Mutating a minibinder against the bacterial regulatory protein RecX

Target, RecX: MKKRRRQSPEELPRRGTITKLTHVKRDPDRVSVYIDNTYVGTIYVDRIRELKLNVGSKLTEEGVEKLYHQIKITEGQYIAMNKLSYRHRSVAEIERELRKNRIPDEVIKEVIEYLTSRGYLNDAEFARAMVQTYTHRKVPFGRRAIRSKMIEKGIDRELIESTLNEIEDEDGLARKAADAGIKRYVRYDGKEKREKLAQFLYRKGYSWDTIKEVLDELIPHK

Starting binder: MREEARALFREALRQARDDFQRRKILRVLRRHYRRRSRGDPEALRRFVQSQGFRAYLRWLDERRR

Predicted structure:
């Protein structure tokens, strides 16, 4: 089901005269473009100025191809910035969104390069925000779980490891997680409570060495 | 709570150059306050100060140049 219908490339003029340029009512930074009275898409005002296009401009096939490329770039930028306006996104997340909206791969690459070069996308900042999110919880996550989440977001492996290495006190995080989690196992005692809490901490991404040290403090092993 | 959130809205909306930008910024702020912040002014403050929101404001401004 189409939500952003645009005429297919085969239906669009291959050359012609710009007959109408009208600002989008709710977004005057964008202009609707008509070639030979056919709507061909929207483009940002700064882009149409850069192309030096006006009503009456006669476009060759090459000129029309450049315009259509910029219309697709405008669409990709609009989609990406709308997603970014609600929260931080990784490069991979934006790429997936653009593909979902049927933006061509060559246009996606150009949009990503633009957004990255202007600082609108930054996977290093995104990764640091992930660490902040997952370590500042009532039940913090450990490095192993955070690593898995970063992999899912498509963050580069070198960046993942350098960001995770900035976590200074994983043992402190594990103690906080254990203090919060131990309340779930008040009905158990001794060895059984230790086993349940160990499984809980393991699911939160802590290493067995860290888990053992924390549990030796909270639930001494006989 | 409500007064602190109103102050954050007011500060962010000061960036708007016209009623259209004001509506765009307001839509983003209202959605975040309702869906992500869930009425928590401190969560809204973190969002308004975030790199993502500041980047969105820069992008709006660049479209005007």
């Amino acid at each position: 089901m189409k939500k952003r219908r645009r005429q297919s490339p085969e239906e669009l003029p291959r050359r012609g005269t710009i007959t109408k340029l009208t600002h989008v009512k709710r977004d005057p930074d964008r202009v609707s473009v008509y070639i030979d009275n056919t709507y061909v898409g929207t483009i940002y005002v700064d882009r149409i100025r850069e192309l030096k296009l006006n009503v009456g401009s006669k476009l060759t096939e090459e000129g029309v191809e450049k315009l259509y490329h910029q219309i697709k770039i405008t669409e990709g930028q609009y989609i990406a910035m709308n997603k970014l306006s609600y929260r931080h996104r990784s490069v991979a997340e934006i790429e997936r969104e653009l593909r979902k909206n049927r933006i061509p791969d060559e246009v996606i690459k150009e949009v990503i390069e633009y957004l990255t070069s202007r600082g609108y996308l930054n996977d290093a900042e995104f990764a640091r925000a992930m660490v902040q999110t997952y370590t500042h919880r009532k039940v913090p996550f450990g490095r192993r779980a955070i690593r898995s989440k970063m992999i899912e977001k498509g963050i580069d492996r070198e960046l993942i490891e350098s960001t995770l290495n900035e976590i200074e006190d994983e043992d402190g995080l594990a103690r906080k997680a254990a203090d919060a989690g131990i309340k779930r196992y008040v009905r158990y005692d001794g060895k059984e409570k230790r086993e349940k809490l160990a499984q809980f901490l393991y699911r939160k991404g802590y290493s067995w060495d860290t888990i053992k040290e924390v549990l030796d403090e909270l639930i001494p092993h006989k | 709570m409500r007064e602190e959130a109103r102050a954050l809205f007011r500060e962010a909306l000061r960036q708007a150059r016209d009623d259209f930008q004001r509506r765009k910024i307001l839509r983003v702020l209202r959605r975040h306050y309702r869906r992500r912040s869930r009425g928590d002014p401190e969560a809204l403050r973190r969002f308004v100060q975030s790199q993502g929101f500041r980047a969105y404001l820069r992008w709006l401004d660049e479209r005007r140049r």

All structures and outcomes below are computed predictions, and none has been tested by experiment.

1. Gly52Pro and Arg63Pro in the binder are together predicted to improve binding. In helix 4, Gly52 only grazes target Leu84, whereas Pro52 rests against target Arg87 and His88. In the tail, Pro63 gives up the arginine's salt bridge to target Asp46 and its packing against target Asp29 and Tyr44. Binder Arg64 trades a salt bridge to Asp29 for contact with Tyr44, and binder Gln51 reaches His88. New packing and a stiffer backbone may outweigh the lost charge pairs, though neither proline can be credited alone. This variant becomes the running best.

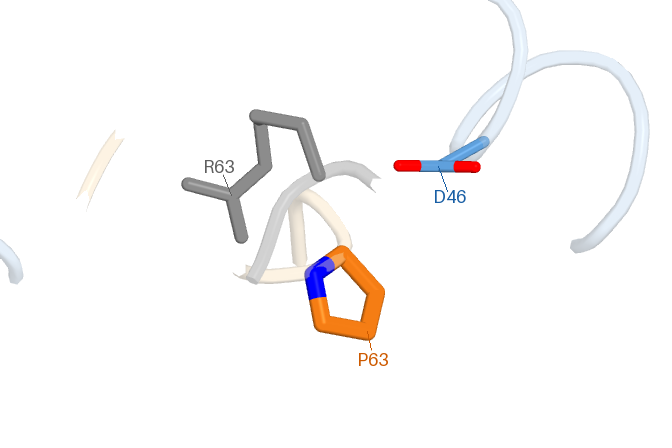
Arg63Pro near target Asp46, with the old binder laid onto the new pose, the old side chain in gray, the new in orange and the target in blue. In every panel, a dashed line is a polar contact in that particular model; the text follows the consensus of the predictions, so the two can differ.

2. Tyr56Phe with Arg58Tyr ranks far lower than the running best. Binder Tyr56 lies against target Ser85, while binder Arg58 hydrogen-bonds to target Tyr120 and the backbone of target Arg118. The variant has no reliable pose, so the cause could be the missing hydroxyl, the missing guanidinium group or both.

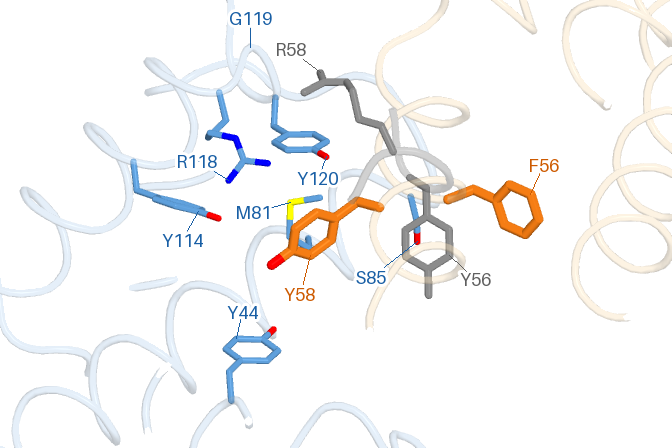
Tyr56Phe and Arg58Tyr among target residues including Ser85, Arg118 and Tyr120.

3. Pro63His is predicted to impair binding. The proline only brushes target Asp46 and Tyr114; histidine hydrogen-bonds to Tyr114 and packs against target Tyr44. Binder Trp59 gains contact with target Tyr78, but binder Arg64 leaves Tyr44. That loss, or the loss of proline's rigidity, may cost more than the new contacts return, and Pro63 stays.

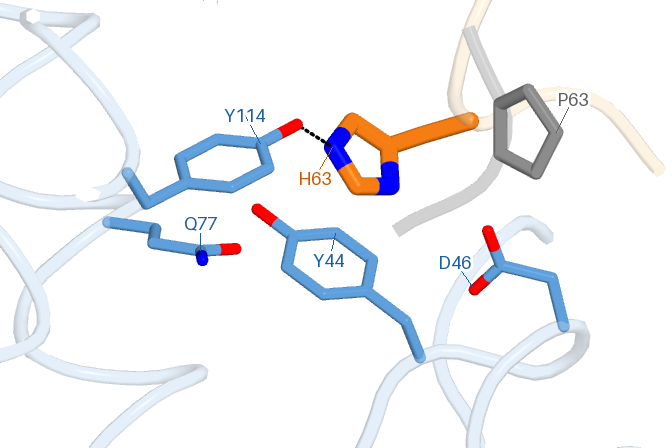
Pro63His with target Tyr44, Asp46, Gln77 and Tyr114, the old binder laid onto the new pose.

4. Phe20Arg and Trp59Phe come out far behind in the prediction. In the running best, Phe20 of helix 2 leans on target Pro28, and Trp59 of helix 4 sits among target Tyr44, Gln77, Met81 and Tyr120. One mutation puts charge at a nonpolar contact and the other shrinks a broad ring. Either might explain why the variant cannot be placed with confidence.

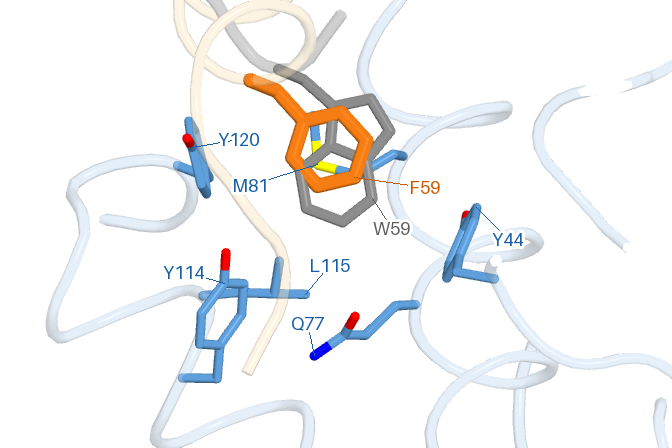
Trp59Phe among target residues including Tyr44, Gln77, Met81 and Tyr120.

5. Pairing Trp59His with Arg64Phe is predicted to be strongly deleterious. Histidine offers target Met81 and the nearby tyrosines a smaller, more polar ring. Phenylalanine replaces a tail arginine that lies against target Tyr44 and forms a backbone hydrogen bond to target Asp46. No dependable complex emerges, and this step cannot separate the two effects.

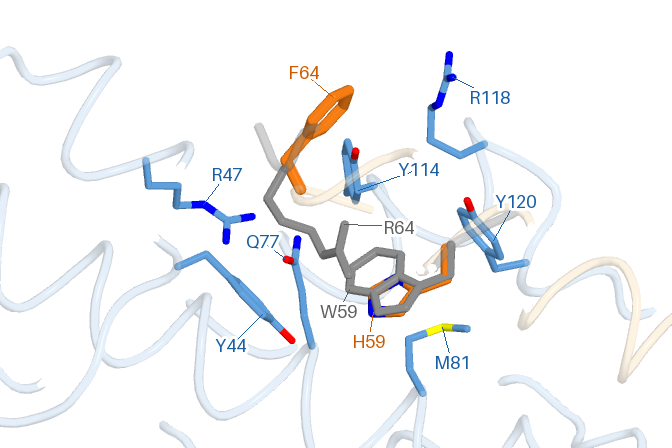
Trp59His and Arg64Phe laid onto the earlier pose, near target Tyr44, Arg47, Met81 and Tyr120.

6. Arg36Lys and Arg58Lys are predicted to diminish binding. Binder Arg36 sits near the like charge of target Arg87, while Lys36 makes no lasting contact. Binder Lys58 still bonds to the backbone of target Arg118 and packs against target Tyr120, but lacks arginine's hydrogen bond to that tyrosine. This bond may matter, since preserving charge is not enough. Both arginines stay.

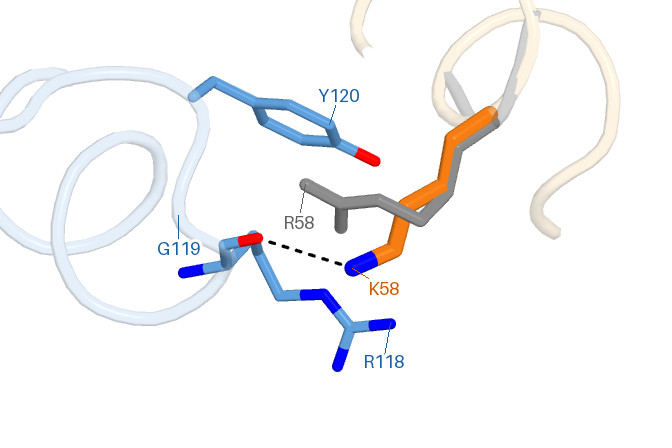
Arg58Lys beside target Arg118, Gly119 and Tyr120.

7. Gln51Thr with Pro52Gln is predicted to be neutral. Binder Gln52 keeps the proline's packing against target Arg87 and His88 and adds hydrogen bonds to the backbone of target Leu84 and Tyr86. Binder Thr51, however, only skims target Glu125 and His88, where Gln51 packs against the histidine. Gain and loss may cancel, and the running best is unchanged.

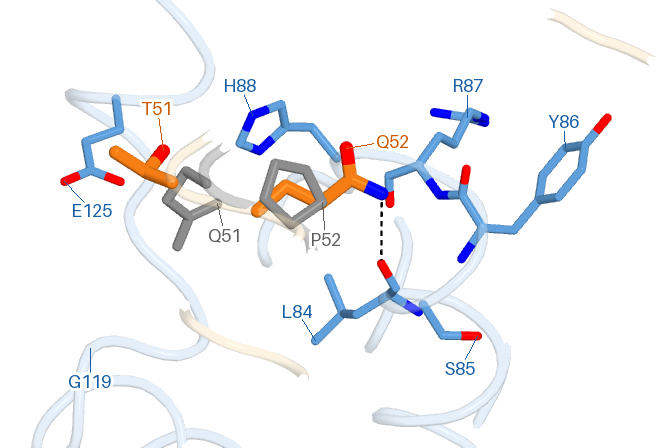
Gln51Thr and Pro52Gln beside target Leu84 through His88, Gly119 and Glu125.

8. Trp59Tyr ranks lower and is set aside. Tyrosine retains packing against target Met81 and Tyr120 and hydrogen-bonds to target Tyr44, while binder Gln51 gains a bond to the backbone of target Gly119. Gone are the packing against target Tyr44 and Gln77 and the backbone hydrogen bond to Tyr120. The new polar contacts seem a poor exchange for the indole's broad surface.

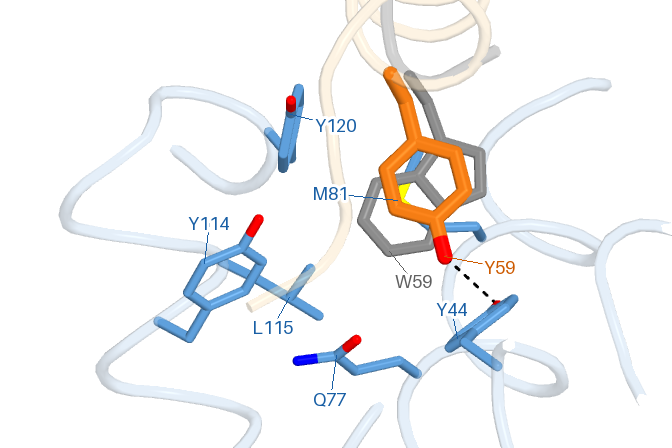
Trp59Tyr among target residues including Tyr44, Gln77, Met81 and Tyr120.

9. Pro52Ile and Arg65Pro are predicted to impair binding severely. Isoleucine puts a branched side chain where binder Pro52 meets target Arg87 and His88. Proline, which has no amide hydrogen, replaces the terminal arginine whose backbone hydrogen-bonds to target Arg47. Crowding or a distorted tail could be responsible, but the variant's pose is too uncertain to tell.

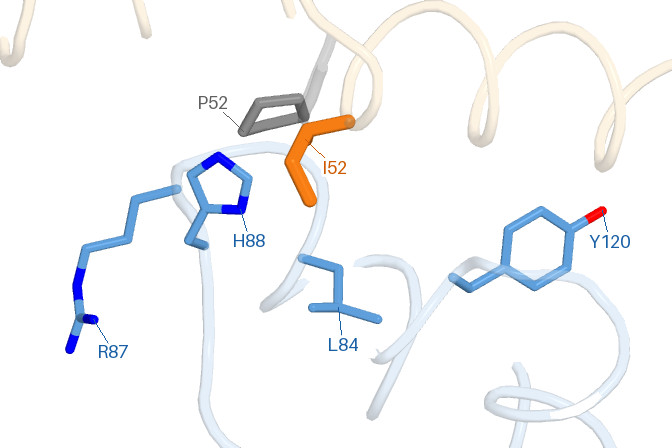
Pro52Ile beside target Leu84, Arg87, His88 and Tyr120.

10. Trp59Thr falls far behind in the prediction, with no trustworthy pose. A short, branched threonine probably cannot span the surface that tryptophan covers across target Tyr44, Gln77, Met81 and Tyr120. As the only mutation in this step, it shows how heavily the modelled interface depends on binder position 59.

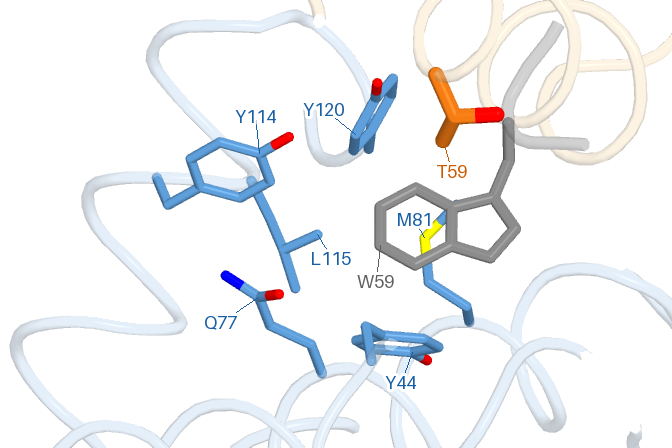
Trp59Thr among target residues including Tyr44, Met81, Tyr114 and Tyr120.

11. Trp59His, now on its own, is predicted to diminish binding sharply. Again the binder cannot be reliably placed, so this mutation would suffice to explain step 5. An aromatic ring alone is apparently not enough: target Met81 and the surrounding tyrosines seem to favor a large, mostly nonpolar one. Trp59 stays.

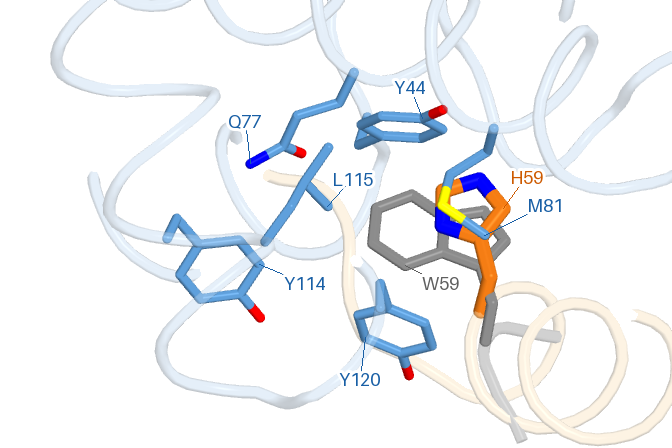
Trp59His laid onto the earlier pose, near target Tyr44, Met81, Tyr114 and Tyr120.

12. Arg27Asn and Arg31Val, both in helix 2, rank about level with the running best. Binder position 27 swaps a glancing contact with target Asn82 for one with target Tyr86. Val31 lies against Tyr86 as the arginine does, and binder Trp59 gains contact with target Tyr114. Packing at position 31 thus appears not to require positive charge. Neither mutation is kept.

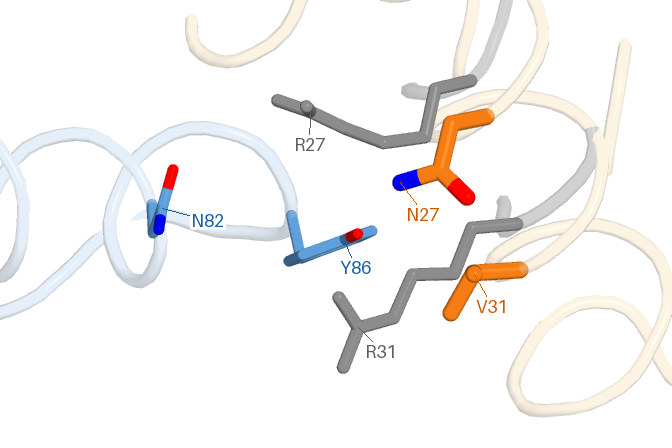
Arg27Asn and Arg31Val beside target Asn82 and Tyr86.

13. Tyr56Trp with Pro63Ala ranks far lower. The bulkier indole may not fit where binder Tyr56 meets target Ser85, and alanine may loosen the tail near target Asp46 and Tyr114. Without a credible pose, both explanations remain conjecture.

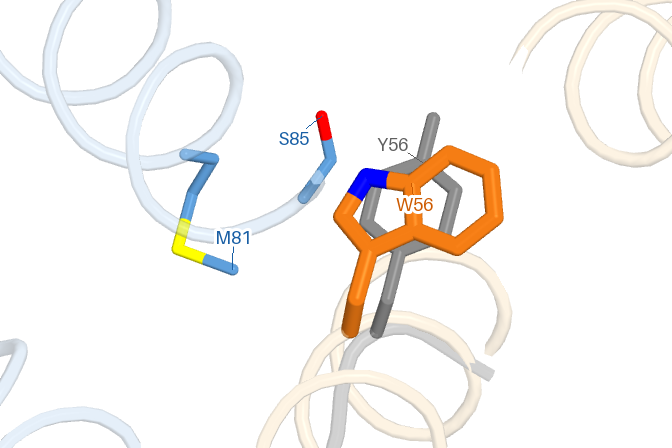
Tyr56Trp beside target Met81 and Ser85.

14. Phe20Leu and Tyr56Leu are together predicted to be deleterious. The leucines preserve the respective contacts with target Pro28 and Ser85, and Leu20 adds target Asp29. Binder Arg27 gains a hydrogen bond to the backbone of target Arg26, and binder Trp59 reaches target Tyr114 and Leu115. These contacts do not explain the decline. Both aromatic residues remain.

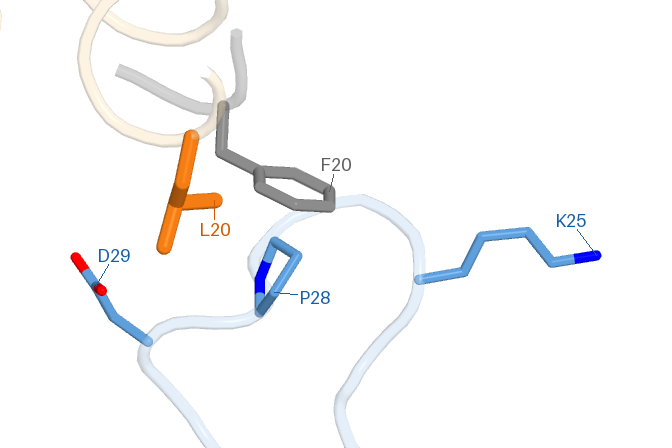
Phe20Leu beside target Lys25, Pro28 and Asp29.

15. Arg31Asp with Pro63Ala is predicted to impair binding greatly, leaving no well-defined pose. A short, charged aspartate may suit the ring of target Tyr86 less than arginine or valine does. Yet Pro63Ala is shared with step 13, so a more flexible binder tail could underlie both results.

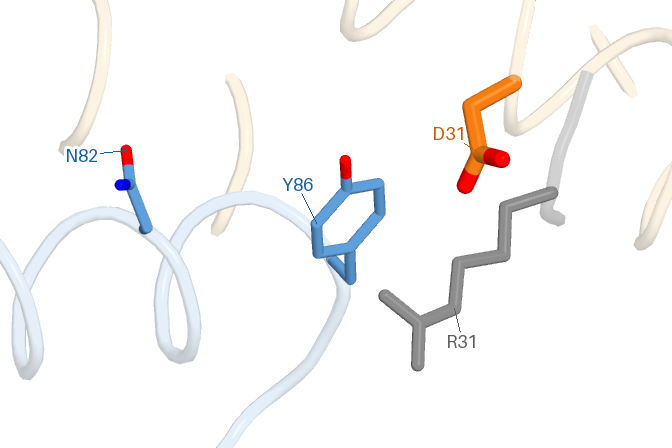
Arg31Asp beside target Asn82 and Tyr86.

16. Ala55Asn is predicted to boost binding and joins the running best. At this helix 4 position, both alanine and asparagine rest against target Tyr120. The amide might cover the ring more fully, but no new hydrogen bond appears, and the contacts leave the gain unexplained.

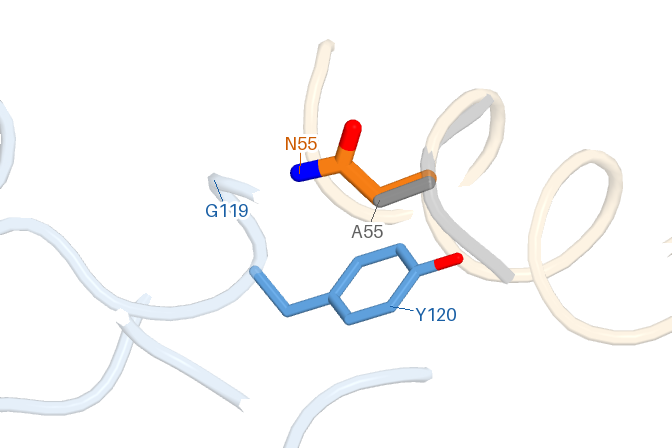
Ala55Asn beside target Gly119 and Tyr120.

17. Phe47Tyr and Gln51Ser come out ahead in the prediction, and both are carried forward. In helix 3, Tyr47 exchanges packing against target Tyr86 for a hydrogen bond to the backbone of target Ser85. Binder Ser51 exchanges packing against target His88 for a hydrogen bond to target Glu125. Binder Arg36 and Trp59 also gain packing against target Arg87 and Tyr114, respectively. Well-placed hydroxyl groups plausibly account for the benefit, although their separate shares are unknown.

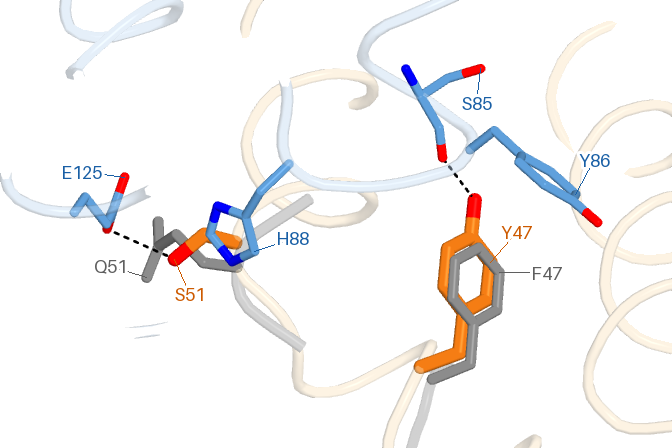
Phe47Tyr and Gln51Ser with target Ser85, Tyr86, His88 and Glu125.

18. His32Asn and Arg35Glu leave predicted binding essentially unchanged and are not adopted. Binder position 32 loses its faint contact with target Tyr86, and Glu35 only grazes that ring where Arg35 packs against it. These helix 2 contacts appear to contribute little.

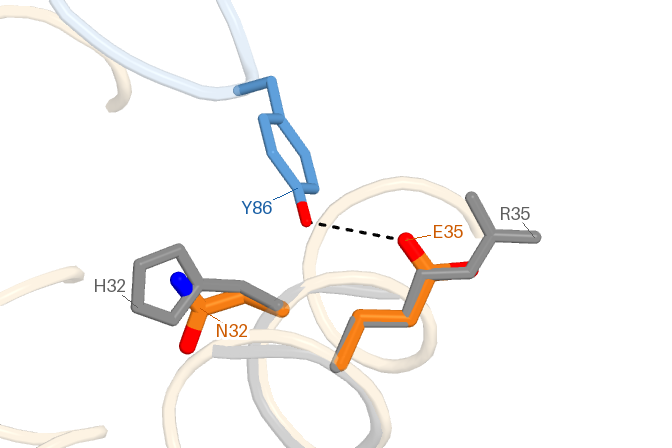
His32Asn and Arg35Glu beside target Tyr86.

The best design overall is that of step 17, which carries Phe47Tyr, Gln51Ser, Gly52Pro, Ala55Asn and Arg63Pro. It ranks far higher than the starting binder, and its interface is predicted with confidence.

Final binder: MREEARALFREALRQARDDFQRRKILRVLRRHYRRRSRGDPEALRRYVQSSPFRNYLRWLDEPRR

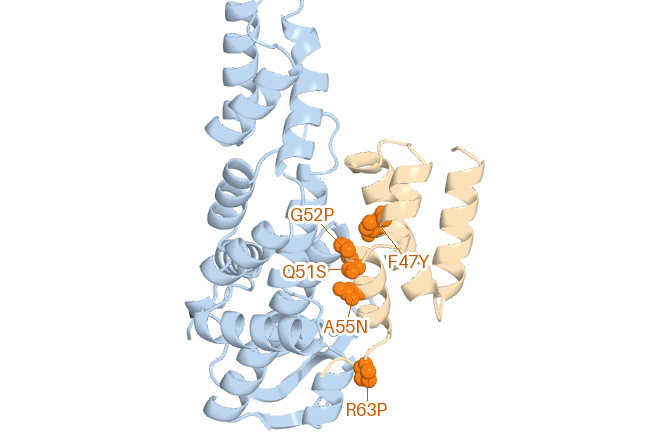
The whole final complex, with the target in pale blue, the binder in pale orange and the side chains that differ from the start as orange spheres.

Against RecX, the predictions most clearly favor tryptophan at binder position 59, which in the final complex lies among target Tyr78, Met81, Tyr114 and Tyr120. Tyrosine ranks lower there, and histidine and threonine far lower. Nearby, the favored binder sets Asn55 against Tyr120, Arg58 against the same ring and the backbone of target Arg118, and the unvaried Glu62 in a salt bridge with Arg118.

Around target Ser85 to His88 and Glu125, the predictions favor the hydroxyl pair Tyr47 and Ser51, with Pro52 and Tyr56 supplying packing. Glutamine at binder position 52 and valine at 31 are tolerated in the pairs tried. Binder Phe20 against target Pro28, and the unvaried Lys24 paired with target Asp27 and Asp29, hold another part of the interface. In the tail, proline is preferred at 63 despite making little contact.

Besides shrinking Trp59, the predictions disfavor replacing binder Pro63 and, on the weaker evidence of paired mutations, Phe20, Tyr56 or Arg58, or placing aspartate at 31. Added contacts alone are an unreliable guide, since several variants gain them and still rank lower.